# Editing a minibinder against a Sporolactobacillus DUF5063 protein

A tryptophan stood out on one helix of the target, a DUF5063 domain-containing protein from Sporolactobacillus, with a phenylalanine one turn away and an acidic loop nearby. All structures and binding effects described here were computed from models, not measured.

Target sequence: MEDKANSFYKTAETFCNFVDLLEEYNSDSVYEELLKKLLSIYREGLYLPQVDSDTDIKYPESREISCPKINIMKYDTYWEVFNSYHFKKPIQGSLIDDIKNIYMELKKGEYYYQLQQFSEAIWQWKFGFETHWGLHAIEAIRALHSLIFIELYLKDEM

Starting 89-residue minibinder: SDDDKVSLRINGDGSVTIQLGNDKKDVNLSENVVVDVETDSDKAIKELVELAKEKLEDKVDSIRVVVGKKSKKRFKVRVIIDVDPDDED

Modelled complex:
């Protein structure tokens, strides 16, 4: 279990360290780097095992995870489909919101990882992947593909 | 025992209070919300699912109650509420 937790932690740490730098980011390369990081963490989320965990250690309610200010320049909002299997109008998504939700969920699992509670760390990451941050990641990936290879490409041709 | 106490209430200011046993959470429906609570009671989980459907299903775009089994007697219940900003009346 420790080896699987270590593997995911390395990718999660890489993602969170990149997010920590986004406040000062001022290059259009941010979108492609974010896309690469999201693809890596999403893939590792798929490979997380289903595990049981029975720790008495609780995440402290007073612990607040401070997500840094996120500078993604000027392309934050996009159109998304709320539920892919139900017909409804598009809703507004946000890359900043996606990144914050992923960051916060990864940091919760990292808390347990740092306490060497490896089954709990994996459980938290996998449950969050299936129910919350995984969707944010895949929505952001789709939006970034469109931004990088369609929208920005078209504006450069004009 | 009072540890099976379950309630879901829509407050006068539009916020929602969710209670499982002694664990109580207040959330604002003006934005998307994720609420986590822990319980050891299958009964409390089923009651919360029914209360969420009864009280919230027609007031939000989506409500999902998902249950993660941590061990034989330990569950995490996650309530995910999605709100369309255009549905404010």
């Amino acid at each position: 279990m420790e080896d699987k937790a270590n593997s995911f932690y390395k990718t999660a740490e890489t993602f969170c360290n990149f997010v920590d730098l986004l406040e000062e980011y001022n290059s259009d390369s941010v979108y492609e780097e974010l896309l690469k990081k999201l693809l890596s963490i999403y893939r590792e989320g798929l490979y997380l095992p289903q595990v049981d965990s029975d720790t008495d250690i609780k995440y402290p309610e007073s612990r607040e995870i401070s997500c840094p200010k996120i500078n993604i320049m000027k392309y934050d909002t996009y159109w998304e489909v709320f539920n892919s299997y139900h017909f409804k109008k598009p809703i507004q998504g946000s890359l900043i919101d996606d990144i914050k939700n992923i960051y916060m969920e990864l940091k919760k699992g990292e808390y347990y990882y740092q306490l060497q509670q490896f089954s709990e760390a994996i459980w938290q990451w996998k449950f969050g992947f299936e129910t919350h941050w995984g969707l944010h990641a895949i929505e952001a990936i789709r939006a970034l593909h469109s931004l990088i290879f369609i929208e920005l490409y078209l504006k450069d041709e004009m | 025992s009072d540890d099976d106490k379950v309630s879901l209430r829509i407050n006068g200011d539009g916020s929602v209070t969710i209670q499982l046993g002694n664990d109580k959470k207040d959330v604002n429906l003006s934005e998307n919300v994720v609420v986590d609570v822990e319980t050891d009671s299958d009964k409390a989980i089923k009651e919360l699912v029914e209360l969420a459907k009864e009280k919230l299903e027609d007031k939000v775009d989506s409500i999902r109650v998902v249950v993660g089994k941590k061990s034989k007697k330990r569950f995490k219940v996650r309530v995910i509420i999605d709100v369309d900003p255009d549905d404010e009346d």

The binder faced this site mainly through strands 5 and 6. Each round edited the current lead, initially the starting design.

## Round 1: E38Y and S62V

Relative to the current lead, E38Y with S62V did not appreciably alter the predicted association. Y38, on strand 4, only grazed target Q124, while V62, on strand 5, rested against target F82 as serine had. Binder S71 and R74 lost contacts with target D54. Neither edit was kept.

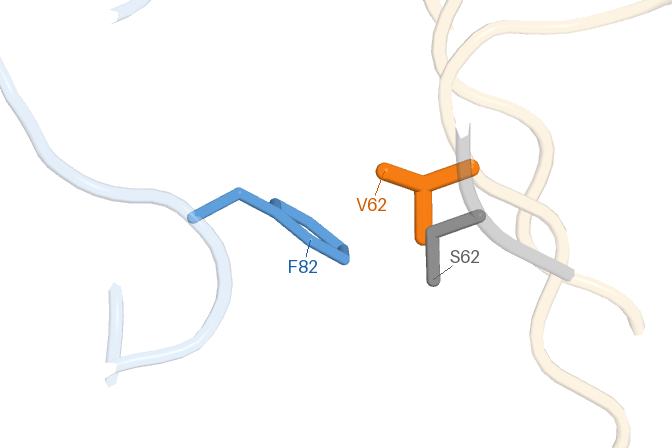
S62V beside target F82, with the old side chain gray, the new one orange and target residues blue. Each close-up shows one of several predicted models, with close polar atoms joined by dashes; the text goes by what most predictions agree on, which may be fewer bonds.

## Round 2: G68I and D84Q

G68I with D84Q seemed to diminish predicted affinity sharply, leaving no reliable binding pose. Binder G68, on strand 5, had brushed target W123 and F127, so a branched side chain may have crowded them. Loop residue D84 had lacked stable target contacts.

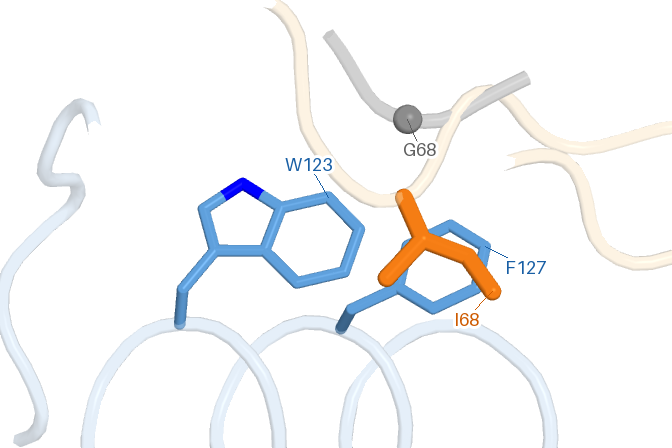
G68I laid onto the earlier design's pose, with target W123 and F127.

## Round 3: D36T and S71G

Bearing D36T and S71G, the binder was predicted to bind far less strongly and could not be placed with confidence. Binder D36, on strand 4, had skimmed target K108, and S71, on strand 5, had leaned on target D54. Lost charge attraction or a looser backbone could have been responsible.

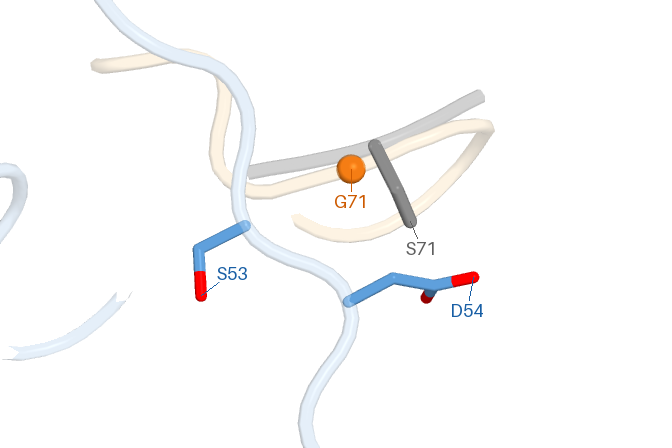
S71G with target S53 and D54.

## Round 4: V34I and D61Q

The V34I/D61Q variant engaged the modelled target far less strongly than the current lead did, without a dependable pose. Binder V34, on strand 4, had packed against target H132, and D61, on strand 5, against target F82. Those contacts did not reveal which edit mattered.

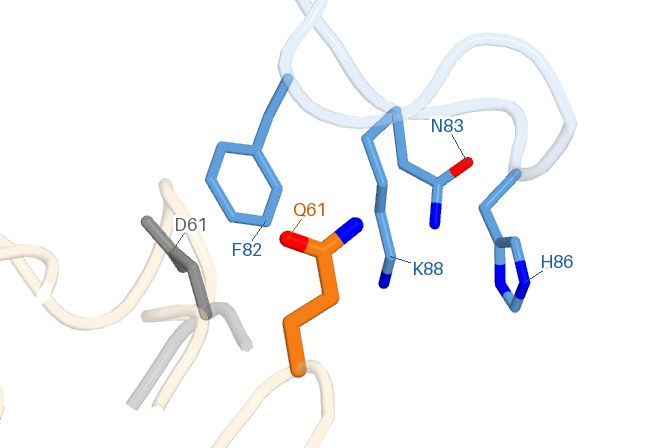
D61Q with target F82, N83, H86 and K88.

## Round 5: D36M, S62D and D86E

D36M, S62D and D86E together probably impaired predicted binding severely, and no convincing pose emerged. The edits removed an acid near target K108, introduced one where serine had met target F82, and lengthened a loop residue lacking stable contacts. A charge against an aromatic face may have been costly.

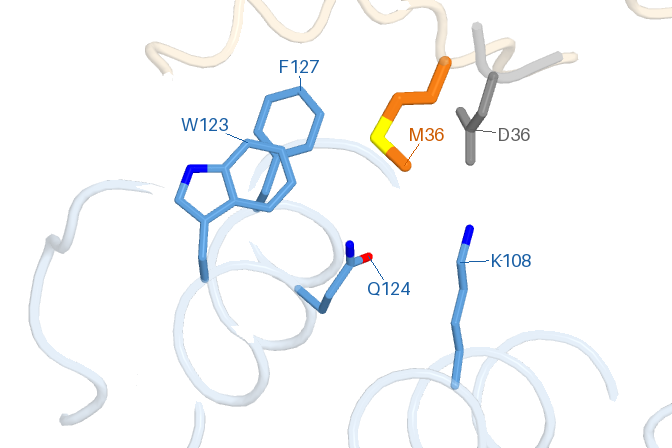
D36M with target K108, W123, Q124 and F127.

## Round 6: K69Q and K76Q

Predicted binding improved after K69Q and K76Q, and this variant became the current lead. Q69, on strand 5, retained the backbone hydrogen bond to target W123. Q76, on strand 6, still lay against target W123 and F127 and hydrogen-bonded to Q124. Glutamine may have done lysine's job without the cost of partly burying a charge.

Binder E38 gained a salt bridge to target K58 but also approached the like-charged E120, while binder K25 lost its bridge to target E61.

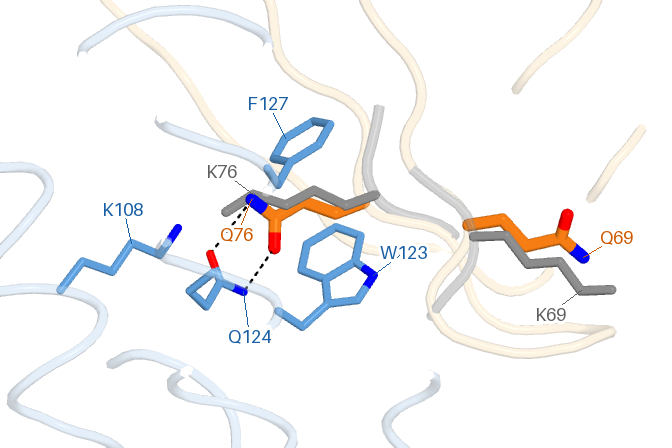
K76Q and K69Q with target K108, W123, Q124 and F127.

## Round 7: D61E and K70R

Relative to the current lead, D61E with K70R weakened the computed association. Binder R70, on strand 5, preserved lysine's backbone pairing with target S53, salt bridge to E120 and packing against W123. Binder D61 had contacted target F82 and bridged to K88, whereas the longer glutamate merely grazed K88. That loss, along with binder Q76's hydrogen bond to target Q124, may have explained the decline.

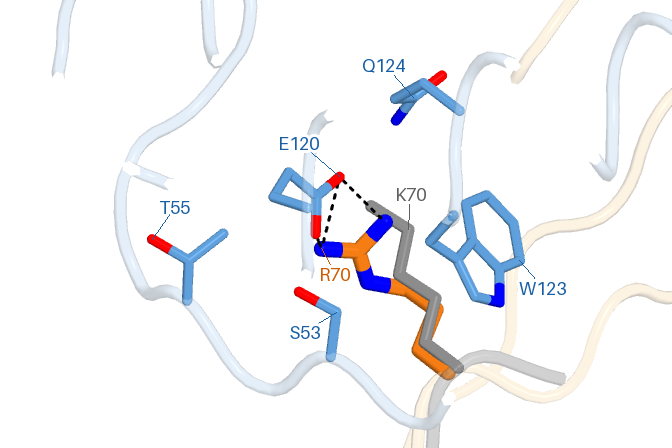
K70R with target S53, E120 and W123.

## Round 8: G68I and R74H

G68I with R74H seemed to diminish modelled affinity greatly, with no trustworthy pose. Binder R74, on strand 6, had bridged to target D56 and hydrogen-bonded to the T55 backbone, a role ill suited to shorter, mostly neutral histidine. G68I had now accompanied two large setbacks, suggesting little room beside target W123 and F127, although it was never tried alone.

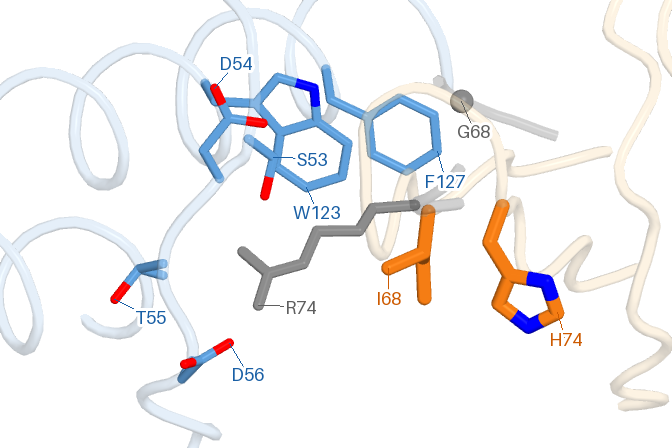
R74H and G68I with target T55, D56, W123 and F127.

## Round 9: D23Y, R74N and Q76T

Bearing D23Y, R74N and Q76T, the binder was expected to bind less strongly. Y23, on strand 3, gained packing against target E61. However, N74 lost arginine's hold on the acidic loop, and T76 kept target W123 but lost F127 and Q124. Both replacements were plausibly too short.

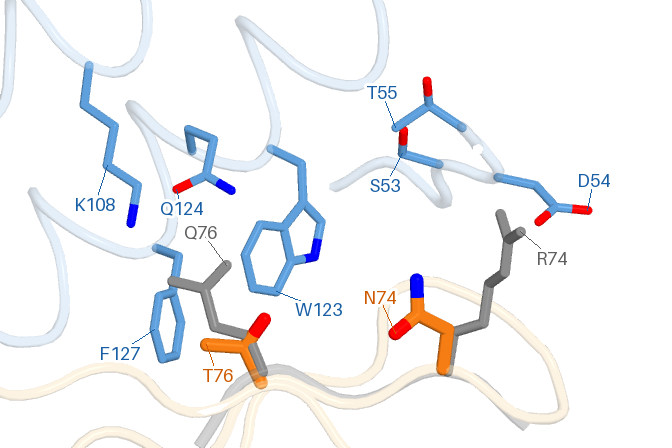
Q76T and R74N with target D54, T55, W123, Q124 and F127.

## Round 10: Q76F and D86Q

The Q76F/D86Q variant engaged the target less strongly than the current lead did, according to the prediction. Binder F76 still contacted target W123 and F127, but its ring could not replace the hydrogen bond to Q124. Q86 lost a faint contact with target K89, and binder E38's bridge to target K58 disappeared.

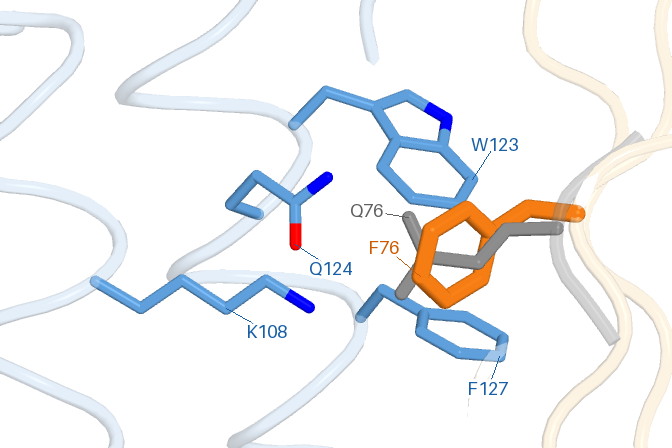
Q76F with target W123, Q124 and F127.

## Round 11: V34L and Q76H

V34L with Q76H probably impaired computed binding. Binder L34 stayed against target H132, and H76 kept both aromatic partners but missed target Q124. Binder I80 also slipped off target T131. These losses may have outweighed the restored bridge between binder K25 and target E61.

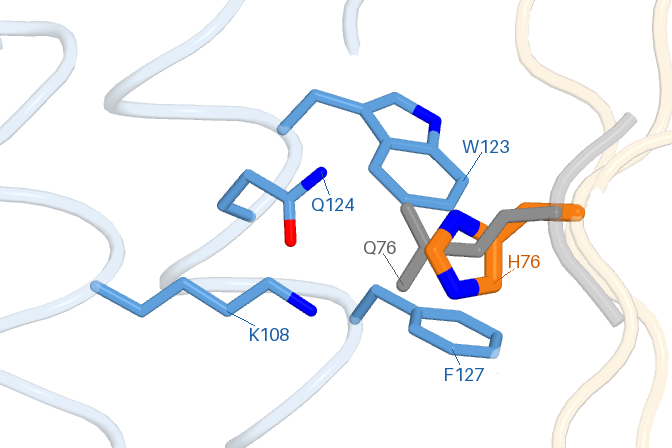
Q76H with target W123, Q124 and F127.

## Round 12: S30T and V79I

Modelled binding improved after S30T and V79I, making this the current lead. Neither position, in a loop and on strand 6 respectively, contacted the target steadily before or after. Binder R64 gained packing against target F82, perhaps through a small shift in the sheet, but direct contacts offered no explanation.

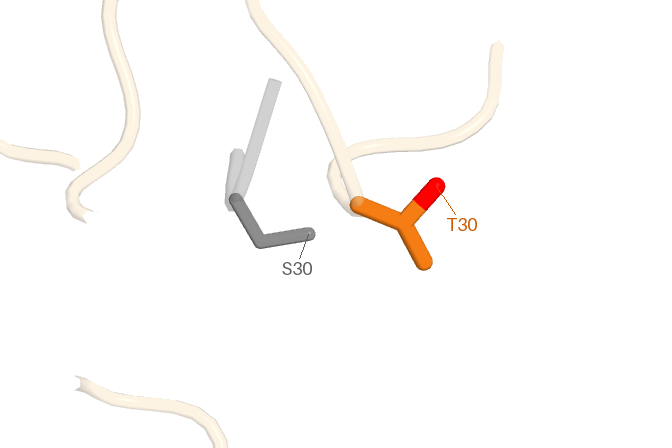
S30T, with no target residue close enough to draw.

## Round 13: D2E and R74K

Relative to the current lead, D2E with R74K left the predicted association about the same. Binder loop position 2 stayed clear of the target. K74 retained arginine's salt bridges to target D54 and D56 and its hydrogen bond to the T55 backbone, suggesting that either long, positive side chain served. Binder R64 lost its packing against target F82. The lead was unchanged.

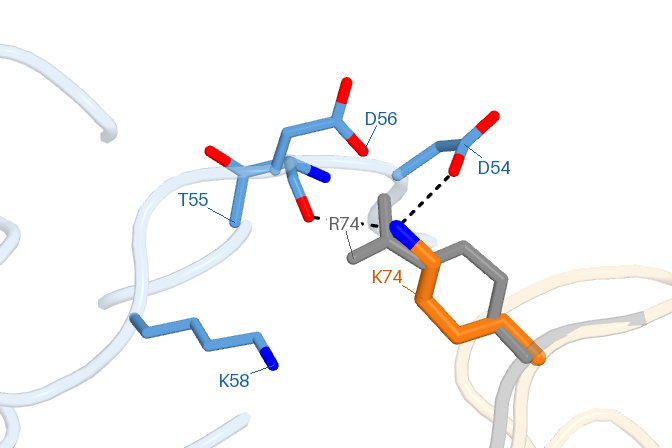
R74K with target D54, T55, D56 and K58.

## Round 14: K25A and R74L

K25A with R74L seemed to diminish predicted affinity. A25, on strand 3, gave up only a marginal contact with target E61. L74 just brushed target D54, losing both salt bridges and the hydrogen bond. That was the likelier cause, since leucine could not complement an acidic loop.

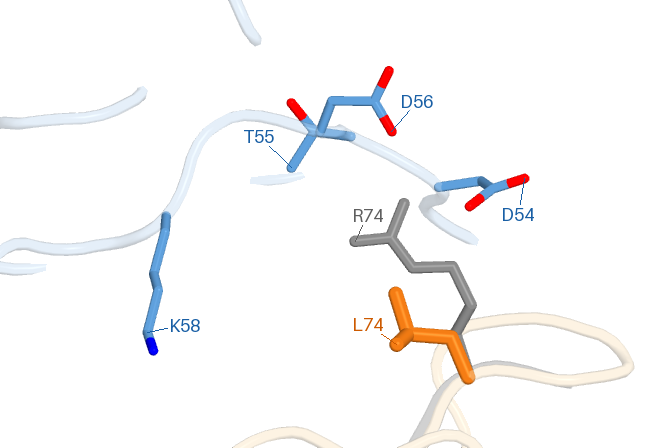
R74L with target D54, T55, D56 and K58.

## Round 15: K24R, V34I and Q76R

Bearing K24R, V34I and Q76R, the binder bound less strongly in the model. R24, on strand 3, lost a slight contact with target E61, while I34 remained against target H132. R76 kept all of glutamine's contacts, but binder V66 came away from target F127. Renewed positive charge near target K108 may have hurt, consistent with glutamine outperforming lysine.

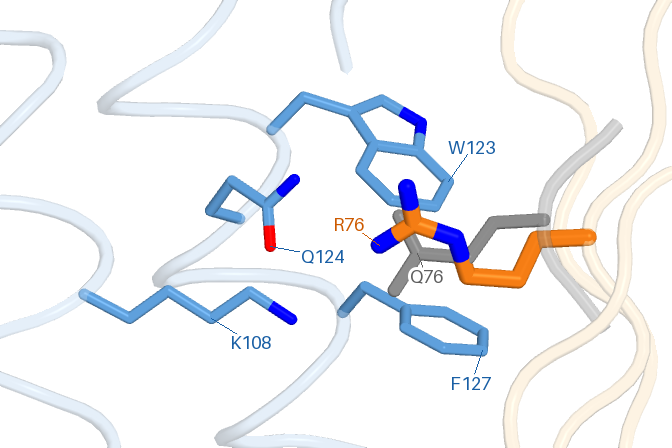
Q76R with target K108, W123, Q124 and F127.

## Round 16: V37L, S62M and V66F

The V37L/S62M/V66F variant was predicted to engage the target more strongly than the current lead did, and replaced it. Position 37, on strand 4, remained without stable target contacts. On strand 5, M62 kept target F82 as its partner, and F66 kept F127 and T131. Larger nonpolar side chains may have covered these surfaces better, although no edit was isolated. The gain came despite binder R64 losing its packing against target F82 and hydrogen bond to the T131 backbone.

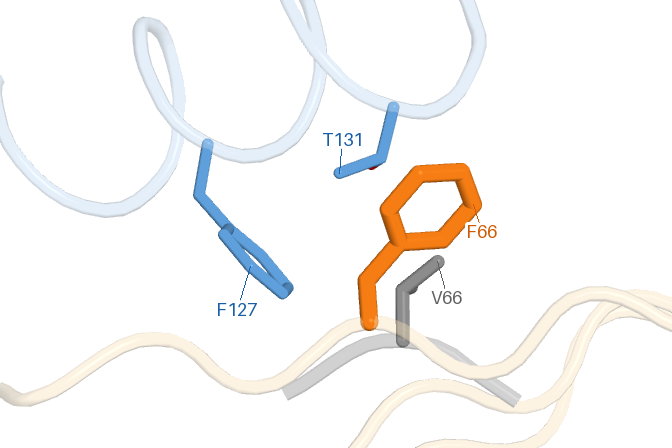
V66F with target F127 and T131.

## The resulting design

The best design carried S30T, V37L, S62M, V66F, K69Q, K76Q and V79I. It had a confident modelled interface and was predicted to bind far better than the start.

Final sequence: SDDDKVSLRINGDGSVTIQLGNDKKDVNLTENVVVDLETDSDKAIKELVELAKEKLEDKVDMIRVFVGQKSKKRFQVRIIIDVDPDDED

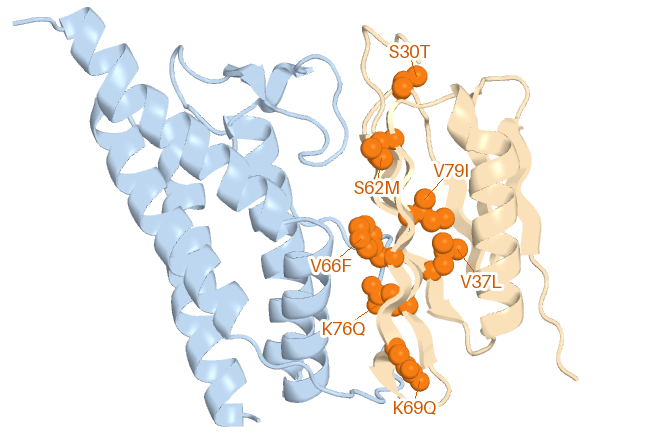
The final complex, with the target pale blue, the binder pale orange and side chains differing from the start as orange spheres.

## What this target wants

The predictions favored nonpolar cover for the target's aromatic residues: binder M62 against F82, F66 against F127 and T131, and V34 and I80 against H132. At binder position 76, they favored neutral glutamine, which packed against target W123 and F127 while hydrogen-bonding to Q124. Variants with shorter, aromatic or positive residues there fared worse.

The target's acids were best met by long, positive side chains: arginine or lysine at binder position 74 for D54 and D56, K70 for E120, and R78 for E105. Binder D36 and E38 paired with target K108 and K58, while binder Q69 and K70 supplied backbone hydrogen bonds.

The predictions argued against neutralizing binder position 74, enlarging G68, or replacing D36 or D61. Because edits always came in groups, each of these preferences remained an inference.